Mutating a minibinder against a PAAR domain-containing protein

The surface this binder covers on its target, a PAAR domain-containing protein, is built around a largely hydrophobic patch of strands and loops, with a tyrosine on one nearby helix and a leucine on another. The binder has 76 residues arranged in three helices. Every structure and binding effect described here is a computational prediction, not a measurement.

Target sequence: MHYRNGREAINGDKVAQLETQSGKVTAIGTLQNATPGNDYCNGKIVVDGGQQYGPAIIIGACMCDCIHIEDLAAILEEKGLAKRPEGK

Starting binder: SALDRMIRLFGQSQVILARLESGLASAAEKRRLKAAQRRIVARARRLRRRAGKYGAEALRVLVENMEEMLRRGENQ

A model of the two together, with the target as the first chain:
Amino acid sequence: MHYRNGREAINGDKVAQLETQSGKVTAIGTLQNATPGNDYCNGKIVVDGGQQYGPAIIIGACMCDCIHIEDLAAILEEKGLAKRPEGK
Amino acid sequence: SALDRMIRLFGQSQVILARLESGLASAAEKRRLKAAQRRIVARARRLRRRAGKYGAEALRVLVENMEEMLRRGENQ
């Protein structure tokens, strides 16, 4: 199982989920429950900011829509995924 | 790093927005959470300004997304 940029996806990684067209970051959290194999829409993102604000939230994730957080700056700049389409 | 700190602020904003959008927060809790979200976005803006060129596009995108989450939260 691999992230959008081909990096191997490992449970416990900190990841960002990106909207396909805009590159909008729709979630950031910890990858859980991803299973090796041909199925890349089997993971969860656990969003943990809630020690004082609320319970952690869980978002379903496809690995092909995700990137490792260490790659975030490079992916957002290199592929134009960070920018809203101009004039749209 | 600046990106690590921004990611923490982003997560806090996501949890706040989820609570606000759940419809389960009392009026007093909503006021507290909206104030916290404004403070978190202010911190994110300062962090971006202080970070200089390193990861600037990623920080810009994250702040822009957090500003949208703030707008959504304010409408709750």

At the start, helix 1 laid I7, F10, Q14 and A18 across the patch, which includes target V25, A27, I28, V47 and I57. Binder Q12, V15 and I16 surrounded target Y53, together with L33, A36 and I40 from helix 2. On helix 3, A58 and V61 met target L76, while L62 and N65 met target V25. Each design below was made from the best design so far and compared with it.

1. For the L62I design, we'd expect weaker binding than for the starting binder. Leucine at this helix 3 position had rested against target V25, whereas isoleucine touched target I28 instead. The two side chains are the same size but branch at different carbons, so the likely lesson is that shape mattered here as well as hydrophobicity. Leucine stayed.

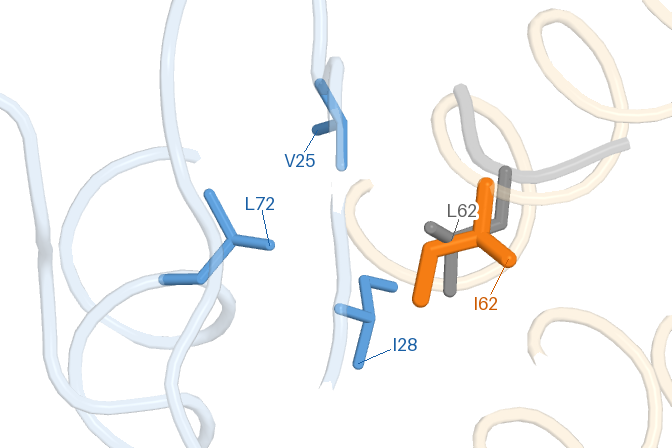
L62I beside target V25, I28 and L72, with the old side chain in gray, the new one in orange and the target's residues in blue. Here and below, any dashes link polar atoms that lie close in one sampled model; some don't hold up in repeat predictions, and the text doesn't count them.

2. E64D seemed to leave predicted affinity where it was. Neither acid made a lasting contact with the target from this spot on helix 3, although neighboring binder N65 picked up one with target K24. Shortening a side chain outside the interface while keeping its charge presumably changed little that mattered. The mutation was not kept.

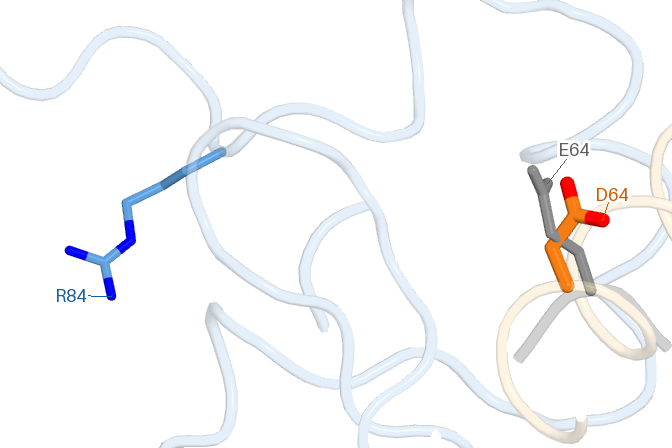
E64D on the binder, shown with target R84.

3. Computed against the starting binder, Q12W came out negative for binding. Tryptophan on helix 1 lay against target G49 and Y53, just as glutamine had, so the larger ring found no new partner. Meanwhile binder L33 lost contact with Y53. The extra bulk may have disturbed the way helices 1 and 2 closed around the tyrosine, and the design was dropped.

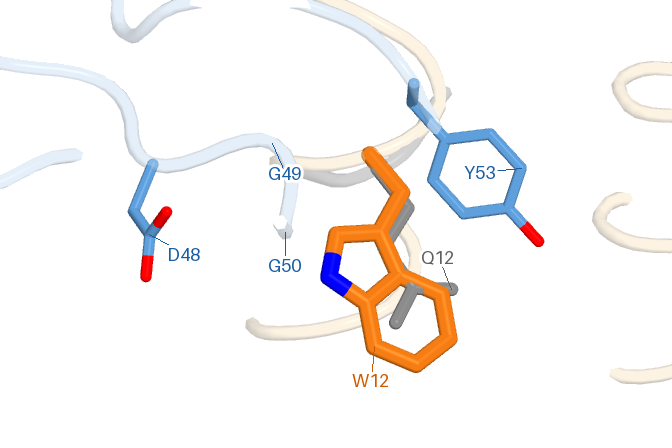
Q12W with target D48, G49, G50 and Y53.

4. With V61I, binding was expected to be weaker than in the best design so far. Both valine and isoleucine sat against target L76 from helix 3, and the contacts don't explain the loss. One guess is that the site had no comfortable room for another carbon. Valine was retained.

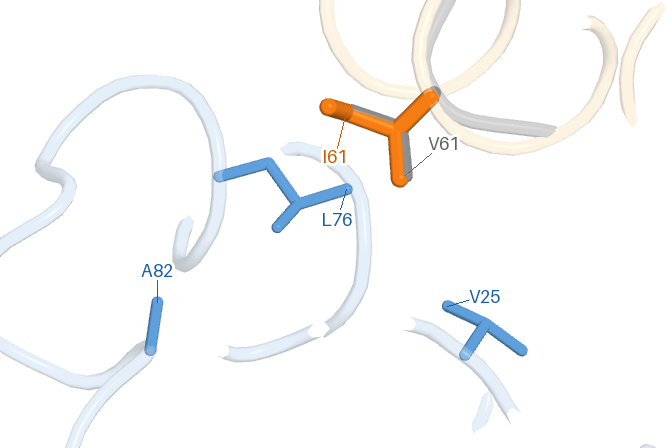
V61I with target V25, L76 and A82.

5. I16D appeared to leave modelled affinity far lower. Isoleucine on helix 1 had given target Y53 a nonpolar surface to lean on. Aspartate still touched the tyrosine and even hydrogen-bonded to it, but binder L33, A36 and I40 all lost their contacts with that residue. New contacts from binder V15 to target D48 and from binder E68 to target K24 did not make up for it. A charged group is costly to bury, and this one probably broke up the hydrophobic pocket around the ring. The mutation was discarded.

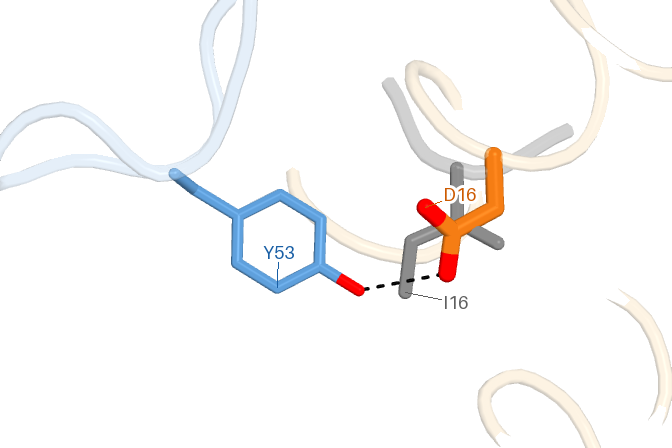
I16D next to target Y53.

6. The computed comparison for Q37Y was strongly negative for binding. This helix 2 position had no persistent target contact as either glutamine or tyrosine, and the only contact change was that binder L62 now also reached target I28. That does not account for so large a drop. An indirect effect on the binder's fold or placement is possible. The starting binder remained the best design so far.

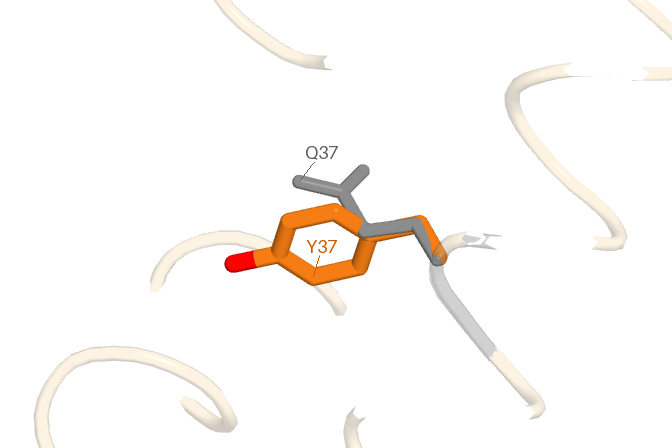
Q37Y, with the old binder laid onto the new pose and no target residue near enough to be drawn.

7. For N65F, we'd expect binding to be probably weaker, though the call was uncertain. Asparagine on helix 3 had both touched target V25 and hydrogen-bonded to its backbone. Phenylalanine stayed against the valine but has no polar group to make that bond, and binder L62 lost its own contact with V25. Either loss could have contributed. The design was set aside.

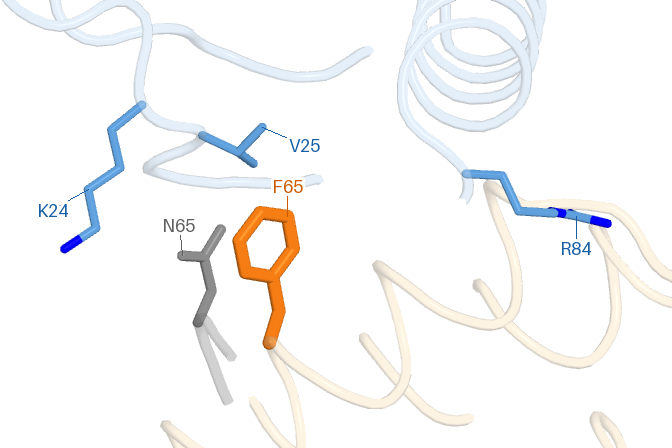
N65F with target K24, V25 and R84.

8. N65Y seemed to leave predicted affinity lower. Tyrosine behaved much like phenylalanine: it touched target V25, the backbone hydrogen bond disappeared, and binder L62 came away from V25. Binder V15 gained a contact with target I57, which was not enough. Together, the two aromatic designs suggest that this site suited a small amide that could reach the backbone and leave room for L62. Asparagine stayed.

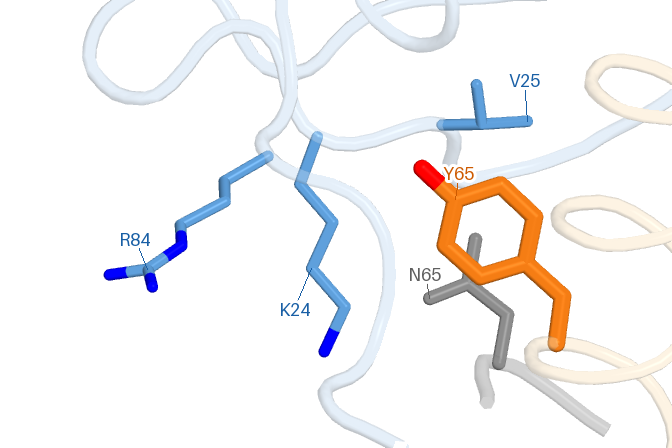
N65Y with target K24, V25 and R84.

9. Computed against the starting binder, G11Q was positive for binding. Glycine in helix 1 had only grazed target V47 and G49. Glutamine reached across to lie against target I28 and V47 and hydrogen-bonded to the I28 backbone. Elsewhere, binder V15 gained contact with V47, and binder R32 formed a hydrogen bond to the backbone of target Q52. The new side chain plausibly filled a gap while satisfying a backbone polar group, and replacing glycine may also have steadied the helix. G11Q was carried forward as the best design so far.

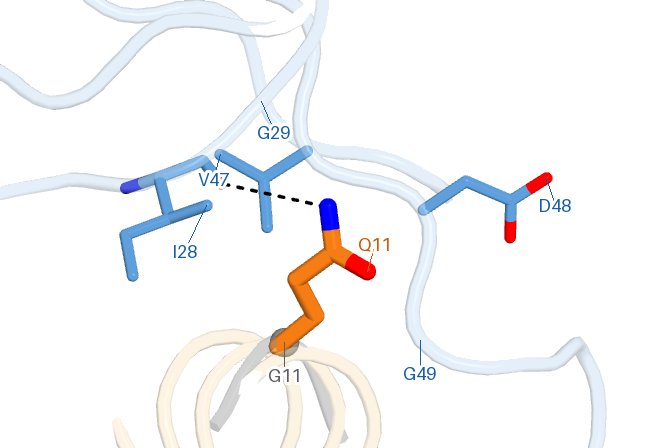
G11Q with target I28, G29, V47, D48 and G49.

10. With A56P added, expected binding was on par with the G11Q design. The backbone of binder A56 had hydrogen-bonded to target E77, while proline, which lacks a backbone NH, held no stable contact. That bond apparently contributed little, and proline is often tolerated at the beginning of a helix, as here in helix 3. The mutation was not adopted.

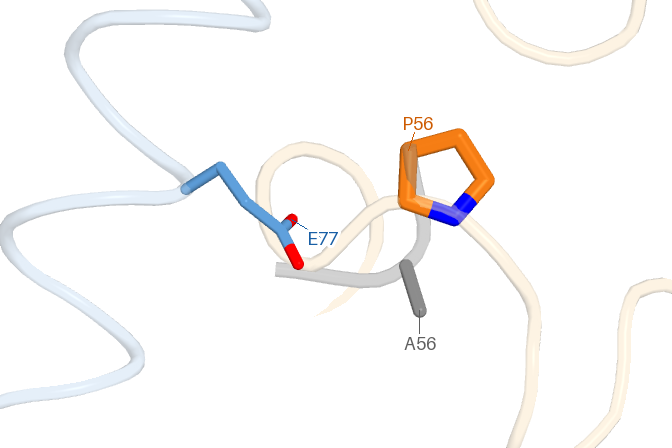
A56P on the binder, shown with target E77.

11. I16L appeared to leave computed affinity about unchanged. Leucine kept the contact with target Y53. Binder R19 gained a hydrogen bond to the Y53 backbone, while binder V15 lost target V47 and G49 and binder R32 lost its bond to target Q52. These shifts may have offset one another, and unlike aspartate, leucine preserved a nonpolar neighbor for the ring. Isoleucine remained.

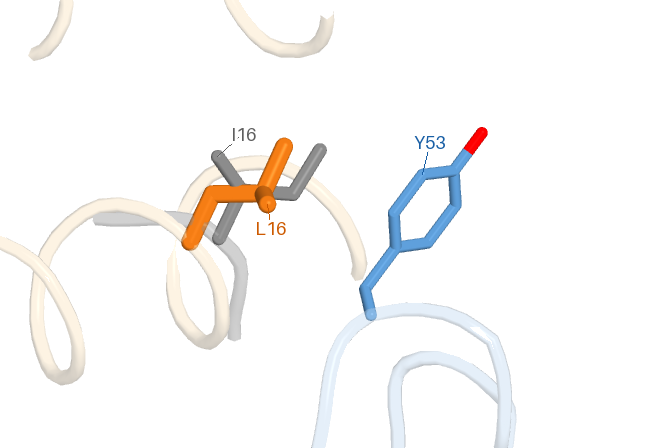
I16L next to target Y53.

12. The prediction for E57M against the best design so far was flat for binding. Binder E57, early in helix 3, had touched target L76, E77 and G80, with a hydrogen bond from its backbone to E77. Methionine kept all of that except the G80 contact. Removing a negative charge beside a target glutamate might look helpful, but the charge seemed to matter little here. The mutation was left out.

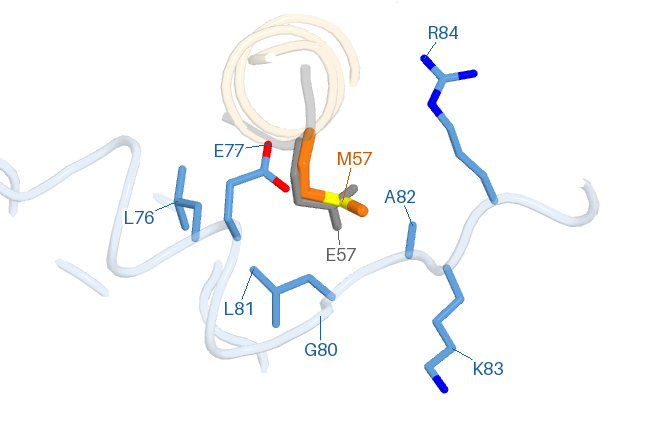
E57M with target L76, E77, G80, L81, A82, K83 and R84.

13. For I16M, we'd expect binding much like that of the G11Q design. Methionine still lay against target Y53, although binder I40 lost contact with that ring and binder V15 lost target G54. With isoleucine, leucine and methionine all faring alike, position 16 appeared to need hydrophobic character more than one exact shape. Nothing was carried forward.

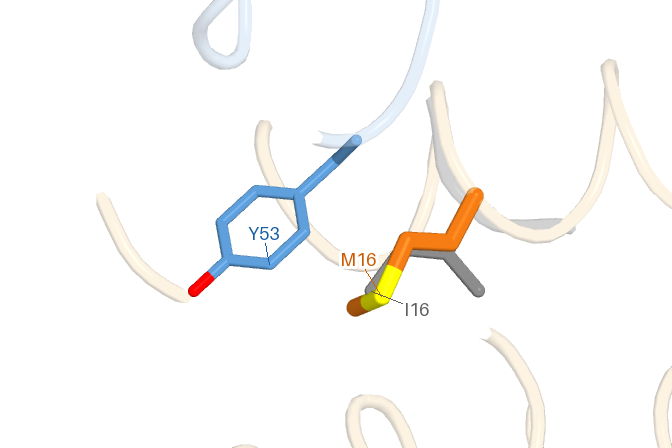
I16M next to target Y53.

14. E57N seemed to leave predicted affinity at the same level. The shorter asparagine touched only target E77, giving up target L76 and G80 along with the backbone hydrogen bond. Since acidic, nonpolar and neutral polar side chains all gave similar results, this binder position probably carried little of the interface. Glutamate stayed.

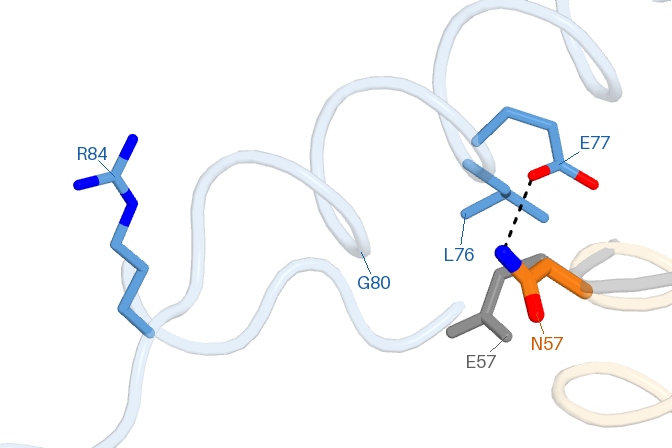
E57N with target L76, E77, G80 and R84.

15. Computed against the G11Q design, A36S was neutral for binding. Serine on helix 2 touched target Y53 as alanine had, and no other contacts changed. This part of the pocket could apparently accept a small, uncharged hydroxyl without gaining anything from it. Alanine was retained.

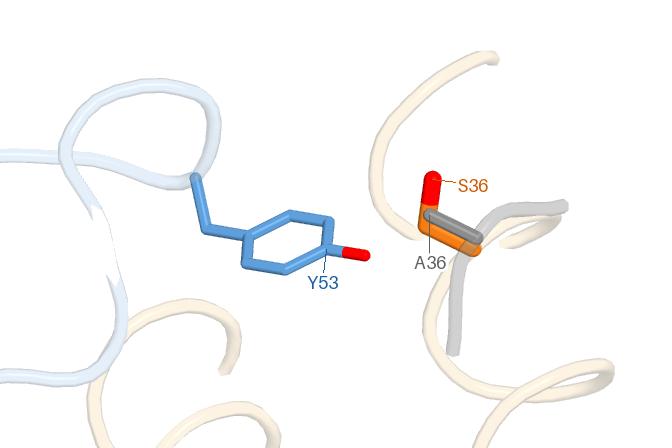
A36S next to target Y53.

16. The V15M design was expected to bind more weakly than the best design so far. Valine on helix 1 had nestled among target V47, G49, Y53 and G54. Methionine kept these and added target D48, A56 and I57. However, binder A36 and I40 came off Y53, and binder R32 lost its hydrogen bond to target Q52. The longer side chain may have gained its own contacts by wedging helix 2 away from the target, which is a good reason to check the neighbors of any mutation. It was rejected.

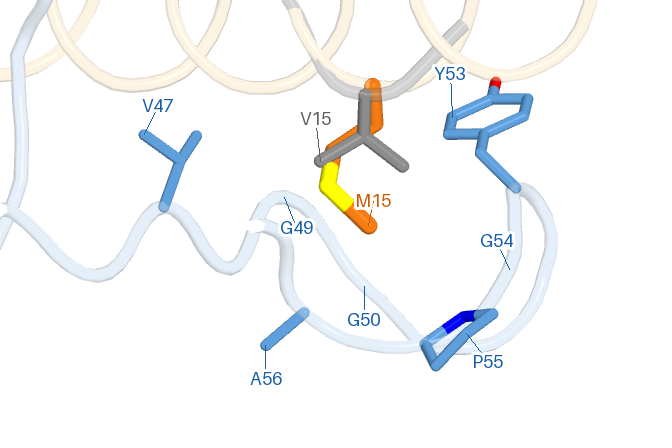
V15M with target V47, G49, G50, Y53, G54, P55 and A56.

17. Q14H appeared to leave predicted affinity higher. Glutamine on helix 1 had touched target A27 and V47 and hydrogen-bonded to the backbone of target I28. Histidine gave up that bond, kept both other contacts and also reached target I57, while binder V15 gained target D48. A flat ring may have covered these nonpolar strand residues better, and with binder Q11 already bonded to the I28 backbone, the old bond may have been dispensable. Q14H was tested only with G11Q present, so that link is unproven. The double mutant became the best design so far.

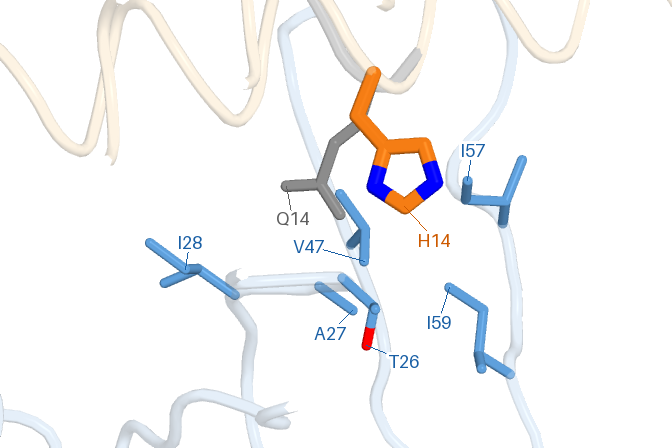
Q14H with target T26, A27, I28, V47, I57 and I59.

18. The computed outcome for G55H against the double mutant was flat for binding. Glycine in the loop before helix 3 had made no consistent target contact, and histidine reached target A73. A small contact at the rim presumably buried too little surface to matter. The mutation was not kept.

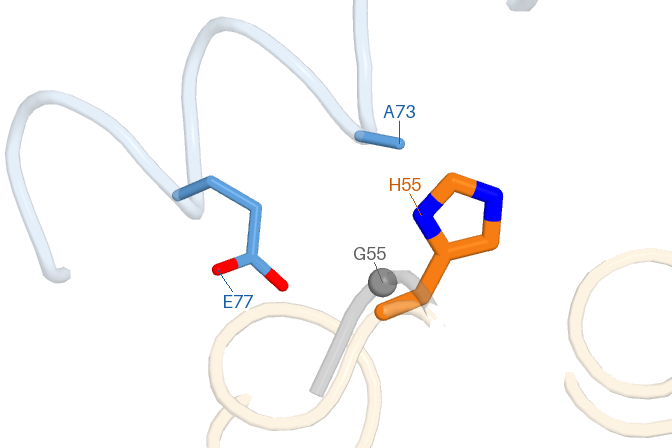
G55H with target A73 and E77.

19. For A56P, this time on the double mutant, we'd expect binding on par with the best design so far. Binder A56 had no lasting target contact in this background, and proline only brushed target E77. The backbone of binder E57 gained a hydrogen bond to E77, while binder A58 lost target A73. As before, small rearrangements at the start of helix 3 seemed to count for little, and alanine stayed.

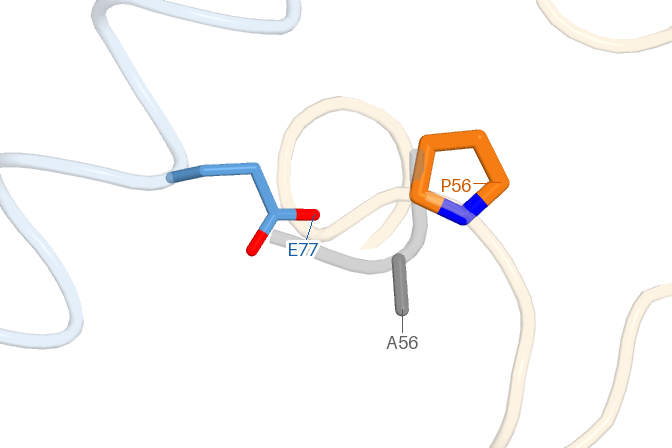
A56P in the double mutant, shown with target E77.

The best design overall carried G11Q and Q14H. It was predicted to bind far better than the starting binder, and its interface was modelled with confidence.

Final binder: SALDRMIRLFQQSHVILARLESGLASAAEKRRLKAAQRRIVARARRLRRRAGKYGAEALRVLVENMEEMLRRGENQ

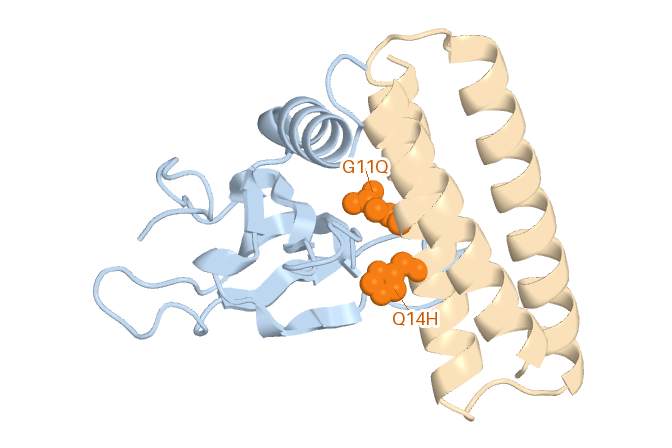
The whole final complex, with the target in pale blue, the binder in pale orange and the side chains changed by G11Q and Q14H as orange spheres.

Against this target, the predictions favored a helix 1 that fits closely over the hydrophobic strands. Both gains came there: glutamine at binder position 11 to touch target I28 and V47 and bond to the I28 backbone, and histidine at 14 to cover target A27, V47 and I57. Binder I7, F10 and A18 supplied further nonpolar contacts, though they were never varied.

Around target Y53, the predictions favored an intact pocket shared by helices 1 and 2. That meant a compact valine at binder position 15, glutamine over tryptophan at 12, and isoleucine, leucine or methionine at 16, with either alanine or serine acceptable at 36. On helix 3, they favored binder V61 against target L76, and binder L62 and N65 against target V25, with the asparagine bonding to its backbone. Binder positions 55 to 57 and 64 tolerated the mutations tried but offered no gain.

The predictions argued against aspartate at binder position 16, extra bulk at 12 or 15, aromatic rings at 65, isoleucine at 61 or 62 and, for reasons the contacts did not reveal, tyrosine at 37. They favored filling open space over the strands while leaving the existing fit around target Y53 and V25 undisturbed.